# Reading the interface of a minibinder against an ESAT-6-like protein

The target is an ESAT-6-like protein from Euzebya, possibly a single domain of it, and the starting design is a 69-residue minibinder. All structures and binding effects described here are computed, not measured.

Target sequence: MSVIRANHEEITRMAGRVGQAAVVAQEEIASCRSQLSSLNDSFTGETAAAFQTRYEEWNTAAAELTTALDTLGRWLQERGDLIAEWDTRNAASVLS

Starting design: QDDDDKEELAEILLDVAKLIKKFMPASAAIGIPTTATEILTEIVADIYEELNEDPDKFTPPDDEEEEEE

Computed backbone of the complex, before any changes:
């Protein structure tokens, strides 16, 4: 039994794990962004400036992380697909 | 080629890890729990460990037979 035939399934599972975690992260980020935006509107003076700086840093980090997770998930899915195509094309010859 | 794929994945994983390390303290500074980042940290570590242990897993073979040769 070929180890190569099992690899695409494992890679696809990794892509799925990344995708599910990215969905959870995006939902947490969206909920927090809404709550923090409302809270930020309530602050004034030096407190508002300090909070805005922290919020902007958080918001930038959240966006960058979301983009990087999308890149990772897509990369893993593409490689899983490529390996699956190879396995399909060569299944008969490998089995002989 | 195989080396390019391995380097590409390693770079992506390091970028994600760096961004998690940036995101976690930013979240803590404003009092936000980061359940997803704990899960993501584990996933990234698992994938990176697998890349180090079995890097050929992540690339299609170049028509090689199994290691029976």
């Amino acid at each position: 039994m070929s180890v190569i035939r099992a690899n695409h399934e494992e890679i696809t599972r990794m892509a799925g794990r990344v995708g599910q975690a990215a969905v959870v992260a995006q939902e947490e980020i969206a909920s927090c962004r809404s709550q923090l935006s409302s809270l930020n509107d309530s602050f004034t003076g030096e407190t508002a400036a300090a909070f805005q700086t922290r919020y902007e840093e958080w918001n930038t980090a959240a966006a960058e992380l979301t983009t990087a997770l999308d890149t990772l998930g897509r990369w893993l899915q593409e490689r899983g697909d490529l390996i699956a195509e190879w396995d399909t094309r060569n299944a008969a010859s490998v089995l002989s | 080629q195989d080396d390019d794929d391995k380097e590409e994945l390693a770079e992506i994983l390091l970028d994600v890890a760096k961004l998690i390390k940036k995101f976690m303290p930013a979240s803590a500074a404003i009092g936000i729990p980061t359940t997803a980042t704990e899960i993501l940290t584990e996933i990234v570590a698992d994938i990176y460990e697998e890349l180090n242990e079995d890097p050929d897993k992540f690339t299609p073979p170049d028509d090689e037979e199994e290691e029976e040769e």

The binder lies along a helical, largely hydrophobic face of the target. Its first helix sets Ile12, Val16, Leu19 and Phe23 along the target's stretch from Trp75 back to Trp58, and its Ile30 and Ile32 meet the target's Leu36 and Trp58. The second helix runs past the target's Ala25, Ala21, Arg17 and Met14. Farther on, the binder's Phe58 rests against the target's Ile11, Met14, Trp75 and Leu76, and its Pro61 reaches the target's Trp86.

Each trial mutates the best design so far, called the parent, and is compared with it. Mutations always refer to the binder, and the parent changes only where stated.

## Trial 1: I20L/T35K/E66Y

With I20L/T35K/E66Y, predicted affinity is about unchanged. Leu20 fits more closely against the target's Leu65 than isoleucine does. Lys35, like threonine, only grazes the target's Glu28, so a possible charge pair goes unrealized. Position 66 has no lasting contact either way.

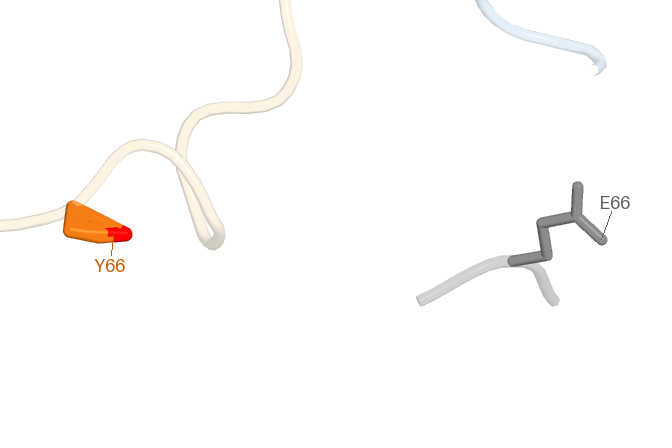
E66Y, with the old binder overlaid on the new pose and no target residue near enough to draw; close-ups show old side chains in gray, new ones in orange and target residues in blue. Dashes in these pictures mark polar contacts in a single prediction; the text counts only contacts that most of the models share.

## Trial 2: E8L/A26S/P61A/E66N

Predicted affinity is lower for E8L/A26S/P61A/E66N. Leu8 still touches the target's Trp75, but cannot reproduce glutamate's hydrogen bond to it or the salt bridge to the target's Arg79. Ala61 gives up proline's hold on the target's Ile4 and Trp86. Either loss could be responsible. Ser26 stays against the target's Trp58, and Asn66 remains off the interface.

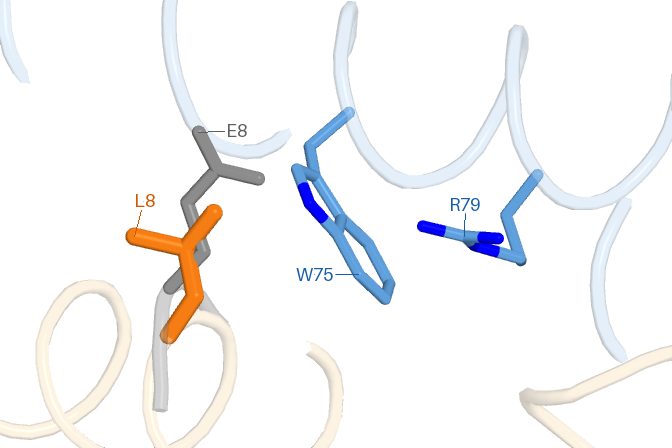
E8L beside the target's Trp75 and Arg79.

## Trial 3: K22R/A29T/T59S/E66Y

K22R/A29T/T59S/E66Y leaves predicted affinity much where it was. Arg22 preserves the salt bridge to the target's Glu64, though not the contact with its Ala61. Thr29 trades a backbone hydrogen bond to the target's Arg54 for packing against it. Positions 59 and 66 contribute little contact before or after.

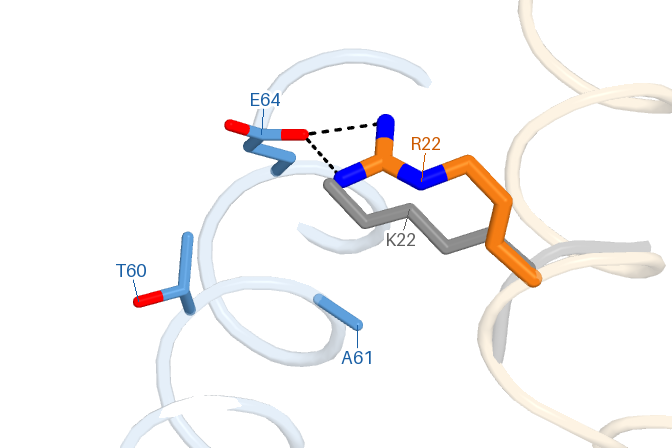
K22R with the target's Thr60, Ala61 and Glu64.

## Trial 4: I32L/T34V/T35P/T59A

I32L/T34V/T35P/T59A gives higher predicted affinity and becomes the parent. Thr34 has no stable contact, whereas valine, with a methyl in place of the hydroxyl, nestles against the target's Ala25, Glu28 and Ile29. Pro35 also meets that glutamate, and Leu32 exchanges the target's Trp58 for its Gln35. Ala59 stays peripheral, while the binder's Ile20 gains the target's Leu65. Better nonpolar packing around the loop is a plausible cause, though no mutation is isolated.

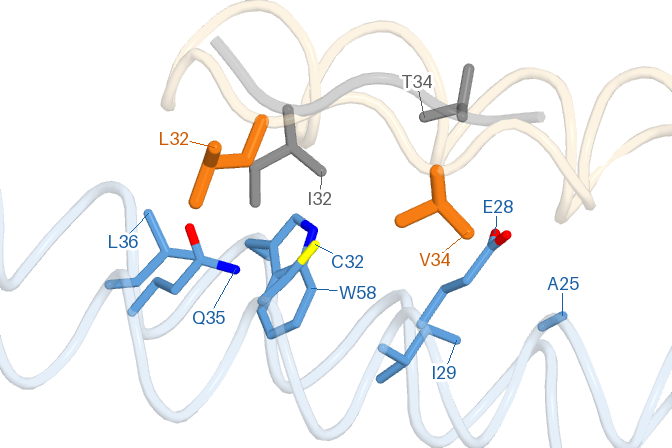
I32L and T34V among the target's Ala25, Glu28, Ile29, Cys32, Gln35, Leu36 and Trp58.

## Trial 5: L9A/L40P/K57A

Predicted affinity is far lower with L9A/L40P/K57A, and the complex cannot be modelled reliably. In the parent, Leu9 touches the target's Trp75, Leu40 its Ala21 and Leu69, and Lys57 forms a salt bridge with its Glu10. The alanines remove much of that side-chain reach, and proline may disrupt the second helix, since it lacks a backbone NH.

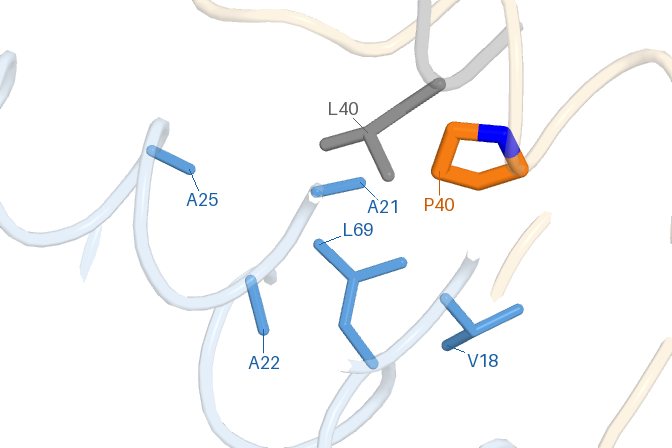
L40P with the target's Val18, Ala21, Ala22, Ala25 and Leu69.

## Trial 6: L19Y/V34K/D62Y

For L19Y/V34K/D62Y, predicted affinity comes out lower. Tyr19 keeps the target's Glu64 and Leu65 and adds its Ala68. Lys34, however, abandons the patch that valine covers, and Tyr62 loses a faint contact with the target's Trp86. Nearby packing also rearranges. A long, charged side chain at 34 probably suits that mostly nonpolar spot poorly.

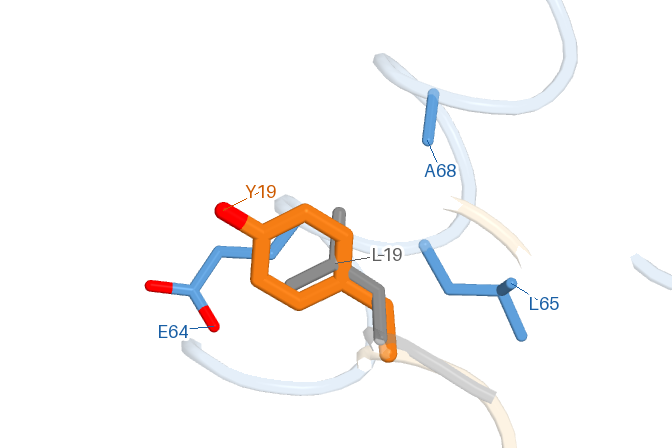
L19Y against the target's Glu64, Leu65 and Ala68.

## Trial 7: I12R/L32K/V34R/K57Y

I12R/L32K/V34R/K57Y has much lower predicted affinity, with no trustworthy placement of the binder. Positive charges replace hydrophobic side chains facing the target's Leu72 and Trp75 (position 12), Cys32 and Leu36 (position 32), and Ala25 and Ile29 (position 34). Burying them would likely be costly. Tyr57 also removes the charge that pairs with the target's Glu10.

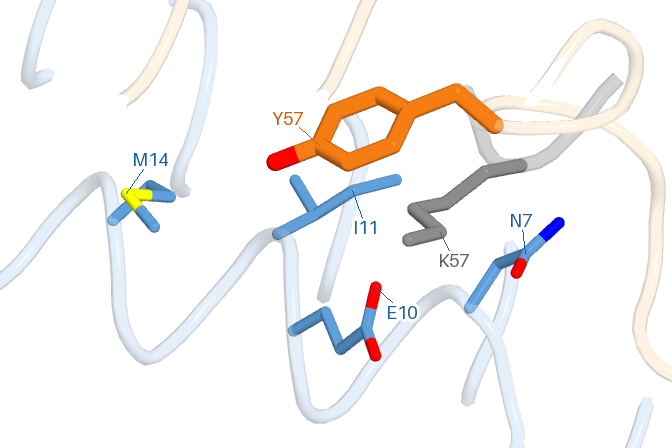
K57Y near the target's Asn7, Glu10, Ile11 and Met14.

## Trial 8: F23M/F58E/P60Y

F23M/F58E/P60Y sends predicted affinity sharply lower and leaves the binding mode uncertain. The parent's Phe23 fills a site lined by the target's Ile29, Trp58, Ala61, Ala62 and Leu65, and Phe58 covers the hydrophobic patch around the target's Met14. Both rings go at once, the latter for a charge that seems especially ill suited. Tyr60 replaces a proline touching the target's Trp86.

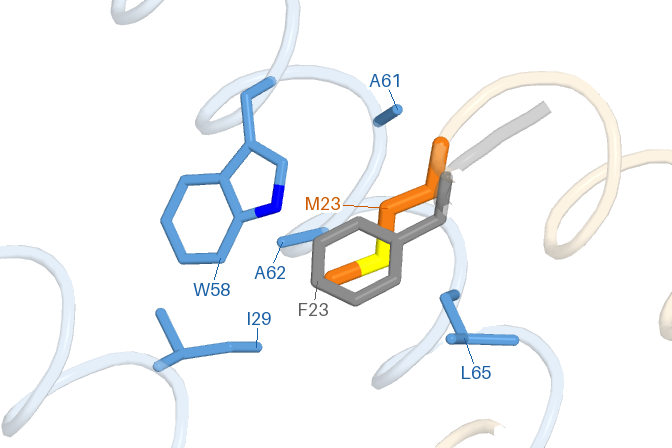
F23M with the target's Ile29, Trp58, Ala61, Ala62 and Leu65.

## Trial 9: V16I/L19I/I30V/I47L

The result of V16I/L19I/I30V/I47L is lower predicted affinity. Positions 16, 19 and 30 keep their partners, and Leu47 even extends from the target's Met14 to its Leu72 and Leu76. The only contact lost is between the binder's Ile20 and the target's Leu65, so the contacts do not readily explain the decline.

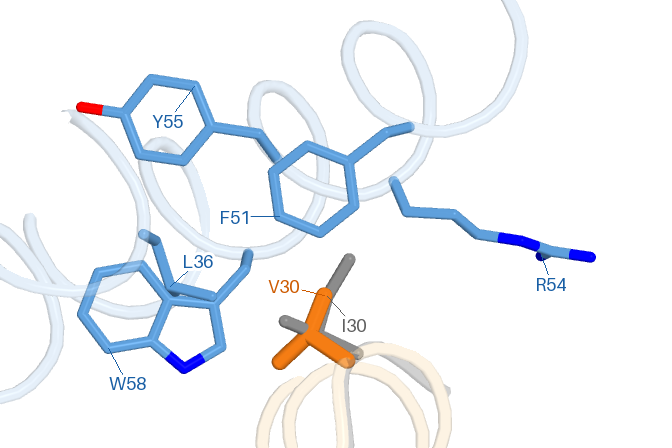
I30V with the target's Leu36, Phe51, Arg54, Tyr55 and Trp58.

## Trial 10: V34I/L40T/V44F/F58Y

Predicted affinity falls far lower with V34I/L40T/V44F/F58Y, and the binder shifts position. Phe44 takes over the target's Ala21 and Leu69 from position 40, where threonine makes only glancing contact. Ile34 moves to the target's Cys32, and Tyr58 leaves the hydrophobic patch altogether. The added hydroxyl may be unwelcome there, or the bulky Phe44 may force the move.

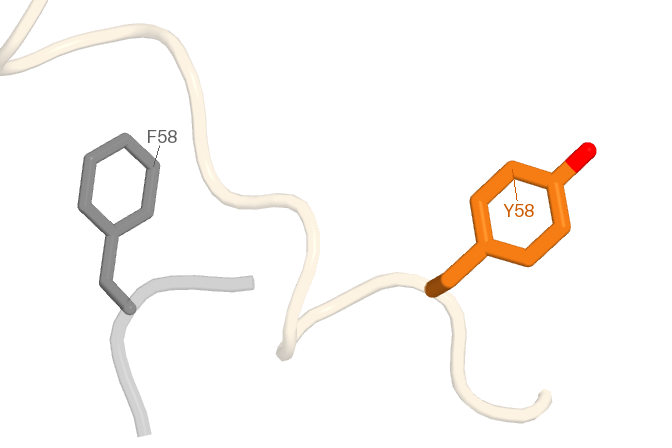
F58Y, with the old binder overlaid on the new pose and no target residue within drawing range.

## Trial 11: D5V/P60L/D62E

Predicted affinity is higher with D5V/P60L/D62E, which is carried forward. Val5 surrenders a salt bridge to the target's Arg79 but still lies against it and adds the target's Trp75. Leu60 covers the target's Leu82 and Ile83, where the parent's proline touches its Trp86. Glu62, a methylene longer than aspartate, rests on that tryptophan and forms a salt bridge with the target's Arg89. Any of these could contribute.

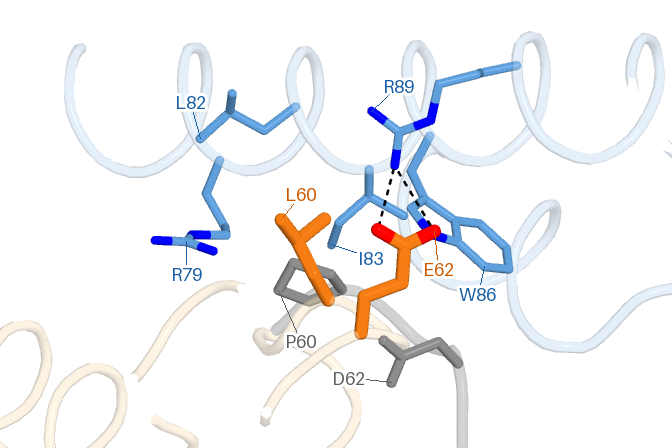
P60L and D62E with the target's Arg79, Leu82, Ile83, Trp86 and Arg89.

## Trial 12: F23M/E50V/L60N

With F23M/E50V/L60N, predicted affinity is far lower and no dependable complex emerges. Val50 removes a negative charge near the target's Glu10, which might be expected to help. But flexible methionine replaces the ring beside the target's Trp58, and polar asparagine replaces the leucine on its Leu82 and Ile83. Those changes may outweigh any relief.

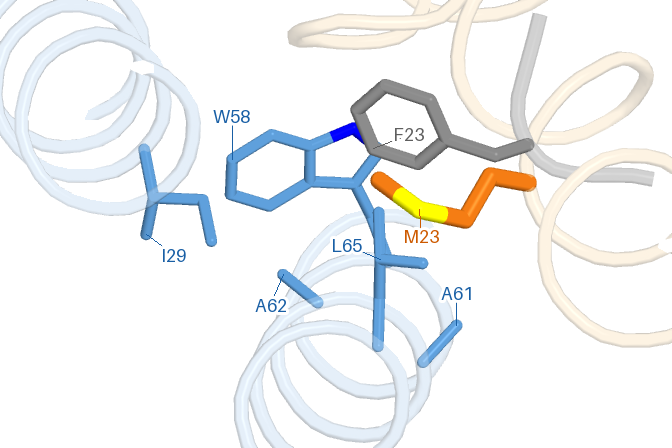
F23M in the site formed by the target's Ile29, Trp58, Ala61, Ala62 and Leu65.

## Trial 13: K57R/F58I/E66D

K57R/F58I/E66D yields substantially lower predicted affinity. Arg57 retains the salt bridge to the target's Glu10 but loses lysine's packing along its Asn7 and Ile11. Ile58 leaves the target's Ile11, Met14 and Trp75 and drops a backbone hydrogen bond to its Arg79. Asp66 remains unengaged. Hydrophobicity alone may not suffice at 58, although the arginine could share the blame.

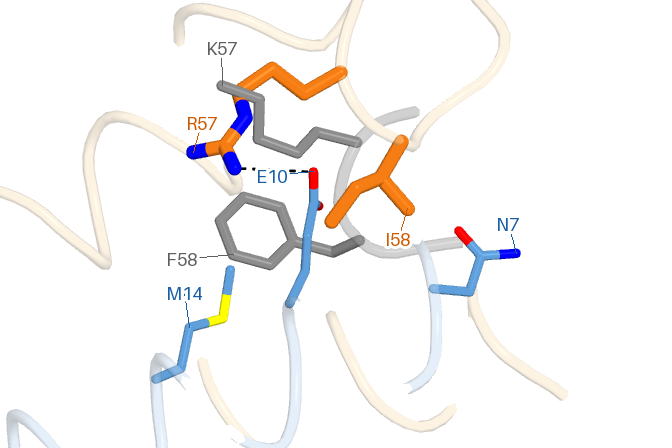
F58I and K57R near the target's Asn7, Glu10 and Met14, with the old binder overlaid on the new pose.

## Trial 14: I12L/V34I/K57R/F58Q

Predicted affinity is much lower for I12L/V34I/K57R/F58Q. Neither Arg57 nor Gln58 holds a lasting contact, and the binder's Glu50 comes off the target's Met14. Leu12 loses the target's Thr71, and Ile34 swaps the target's Ala25 for its Cys32. Release of the loop at 57 and 58 looks the likeliest cause, and new polar contacts from the binder's Asp2 and Glu8 apparently cannot compensate.

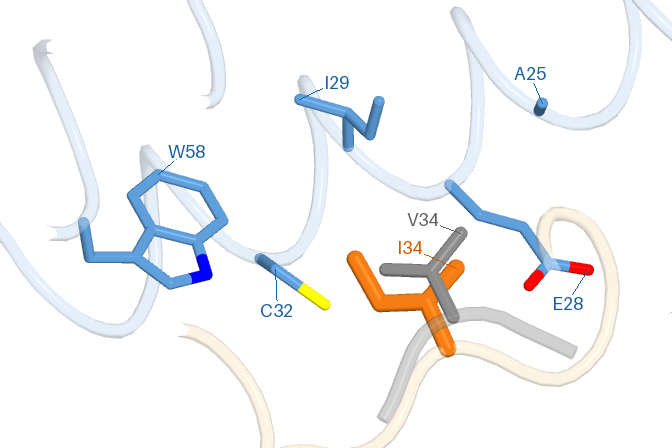
V34I with the target's Ala25, Glu28, Ile29, Cys32 and Trp58.

## Trial 15: L9Y/F23L/I43L

L9Y/F23L/I43L leads to far lower predicted affinity, without a credible docked arrangement. Tyr9 adds bulk where leucine meets the target's Trp75, Leu23 shrinks the side chain beside its Trp58, and Leu43 alters the branching next to its Arg17. With no reliable new contacts to inspect, the cause stays open.

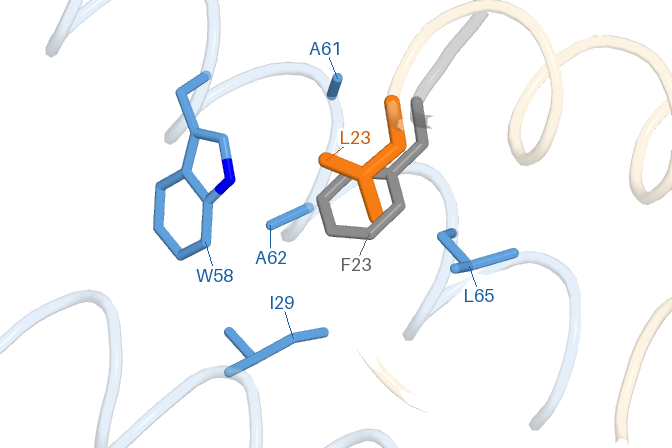
F23L with the target's Ile29, Trp58, Ala61, Ala62 and Leu65.

## Trial 16: L19I/F23E/I30Y

For L19I/F23E/I30Y, predicted affinity is lower. Ile19 keeps leucine's partners, but Glu23 merely skims the nonpolar site that phenylalanine fills. Tyr30 gains the target's Phe51 and a hydrogen bond to its Arg54 while losing its Leu36, Tyr55 and Trp58. The binder's Val34 also disengages. Thinner packing around the target's Trp58 is a reasonable explanation.

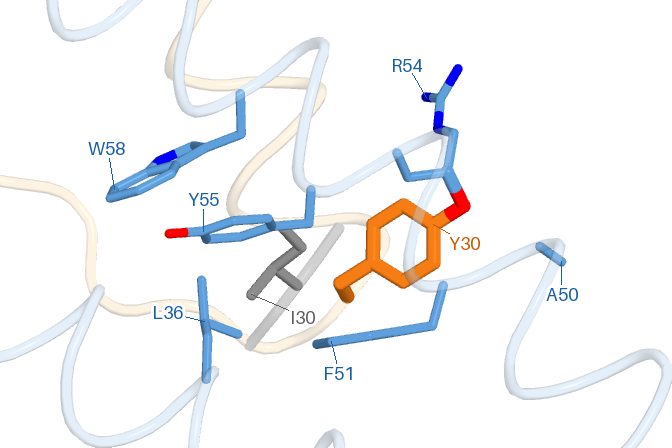
I30Y with the target's Leu36, Phe51, Arg54, Tyr55 and Trp58.

## Trial 17: I30L/P33K/E65A

I30L/P33K/E65A shows higher predicted affinity and takes over as the parent. Leu30 keeps the target's Leu36, Arg54 and Trp58 and reaches its Phe51 instead of Tyr55. The binder's Ser27 gains a hydrogen bond to that tryptophan and Leu32 settles against it, though Val34 loses the target's Ala25 and Ile29. Lys33 and Ala65 make little or no contact. A snugger fit around the tryptophan may explain the gain, but indirect effects are possible.

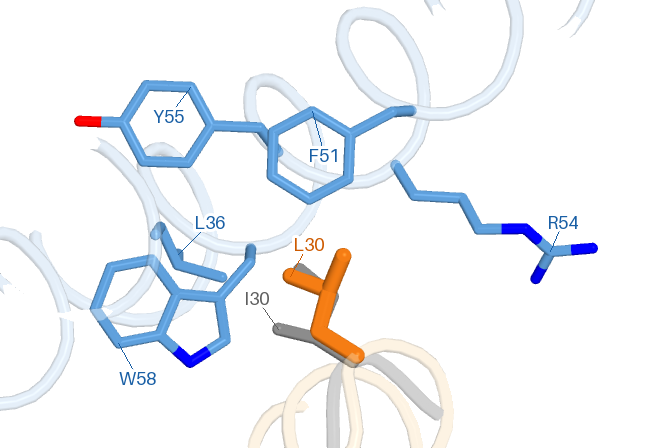
I30L among the target's Leu36, Phe51, Arg54, Tyr55 and Trp58.

## Trial 18: F23L/L32H/V34I

Predicted affinity holds roughly steady with F23L/L32H/V34I. Leu23 keeps the target's Trp58, Ala61 and Ala62 but lets go of its Ile29 and Leu65. His32 exchanges the target's Trp58 for its Gln35. Ile34 extends to the target's Ile29 and Cys32, perhaps offsetting those losses. A ring at 23 therefore appears dispensable in this combination.

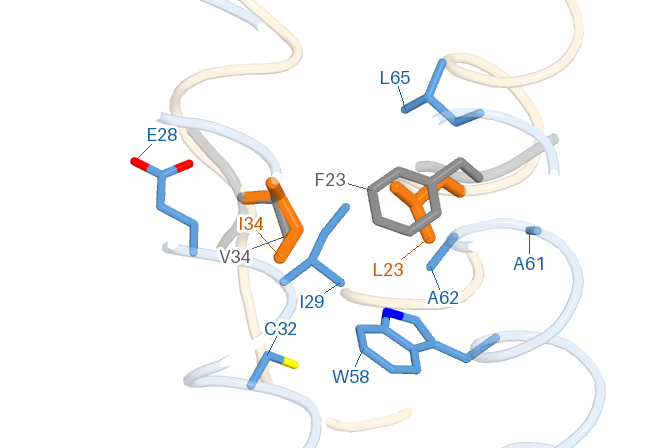
F23L and V34I with the target's Glu28, Ile29, Cys32, Trp58, Ala61, Ala62 and Leu65.

## Trial 19: F23Y/L32M/E50A

F23Y/L32M/E50A ends with lower predicted affinity and a displaced binder. Tyr23 retains phenylalanine's partners, Met32 loses the target's Trp58, and Ala50 keeps the target's Met14 while removing the like-charge pairing with its Glu10. The first helix gains some contacts near its start but slips off the target's Ala61, Thr71 and, at binder position 16, Leu72. Accommodating the tyrosine hydroxyl could drive the shift.

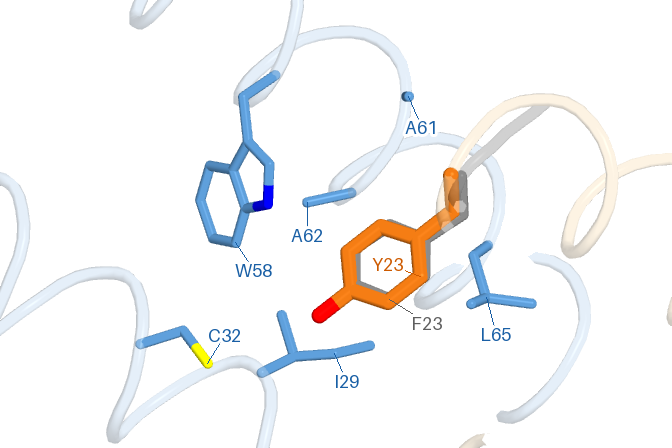
F23Y with the target's Ile29, Cys32, Trp58, Ala61, Ala62 and Leu65.

## What the target wants from a binder

The best design comes from trial 17 and carries D5V/I30L/I32L/P33K/T34V/T35P/T59A/P60L/D62E/E65A. Its predicted affinity is far higher than the starting design's, and its interface is modelled with confidence.

Final design: QDDDVKEELAEILLDVAKLIKKFMPASAALGLKVPATEILTEIVADIYEELNEDPDKFALPEDEAEEEE

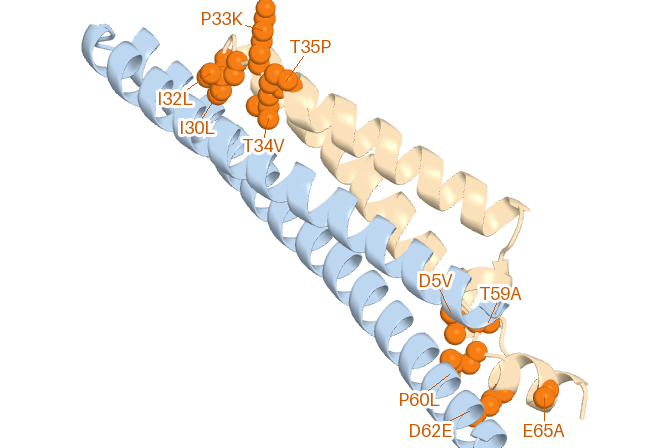
The final complex, with the target in pale blue, the binder in pale orange and side chains changed from the start as orange spheres.

The predictions favor a continuous hydrophobic face, with binder Ile12, Val16 and Leu19 following the target's helix from Trp75 to Leu65, and binder Leu40 covering the target's Ala21 and Leu69. Around the target's Trp58, they favor Phe23, Leu30 and Leu32, with a branched nonpolar residue nearby at 34. Leu23 and His32 are tolerated in one combination with Ile34.

The binder's Lys57 and Phe58 look especially worth keeping: every design altering either has far lower predicted affinity, though always alongside other mutations. Beyond them, the models favor Leu60 and Pro61 on the nonpolar surface near the target's Ile83 and Trp86.

Charges fit best where they have partners: binder Lys22, Asp46, Lys57 and Glu62 pair with the target's Glu64, Arg17, Glu10 and Arg89, respectively. The predictions argue against charges at binder positions 12, 23, 32, 34 and 58, proline within the second helix at 40, and assuming that a conservative swap is harmless.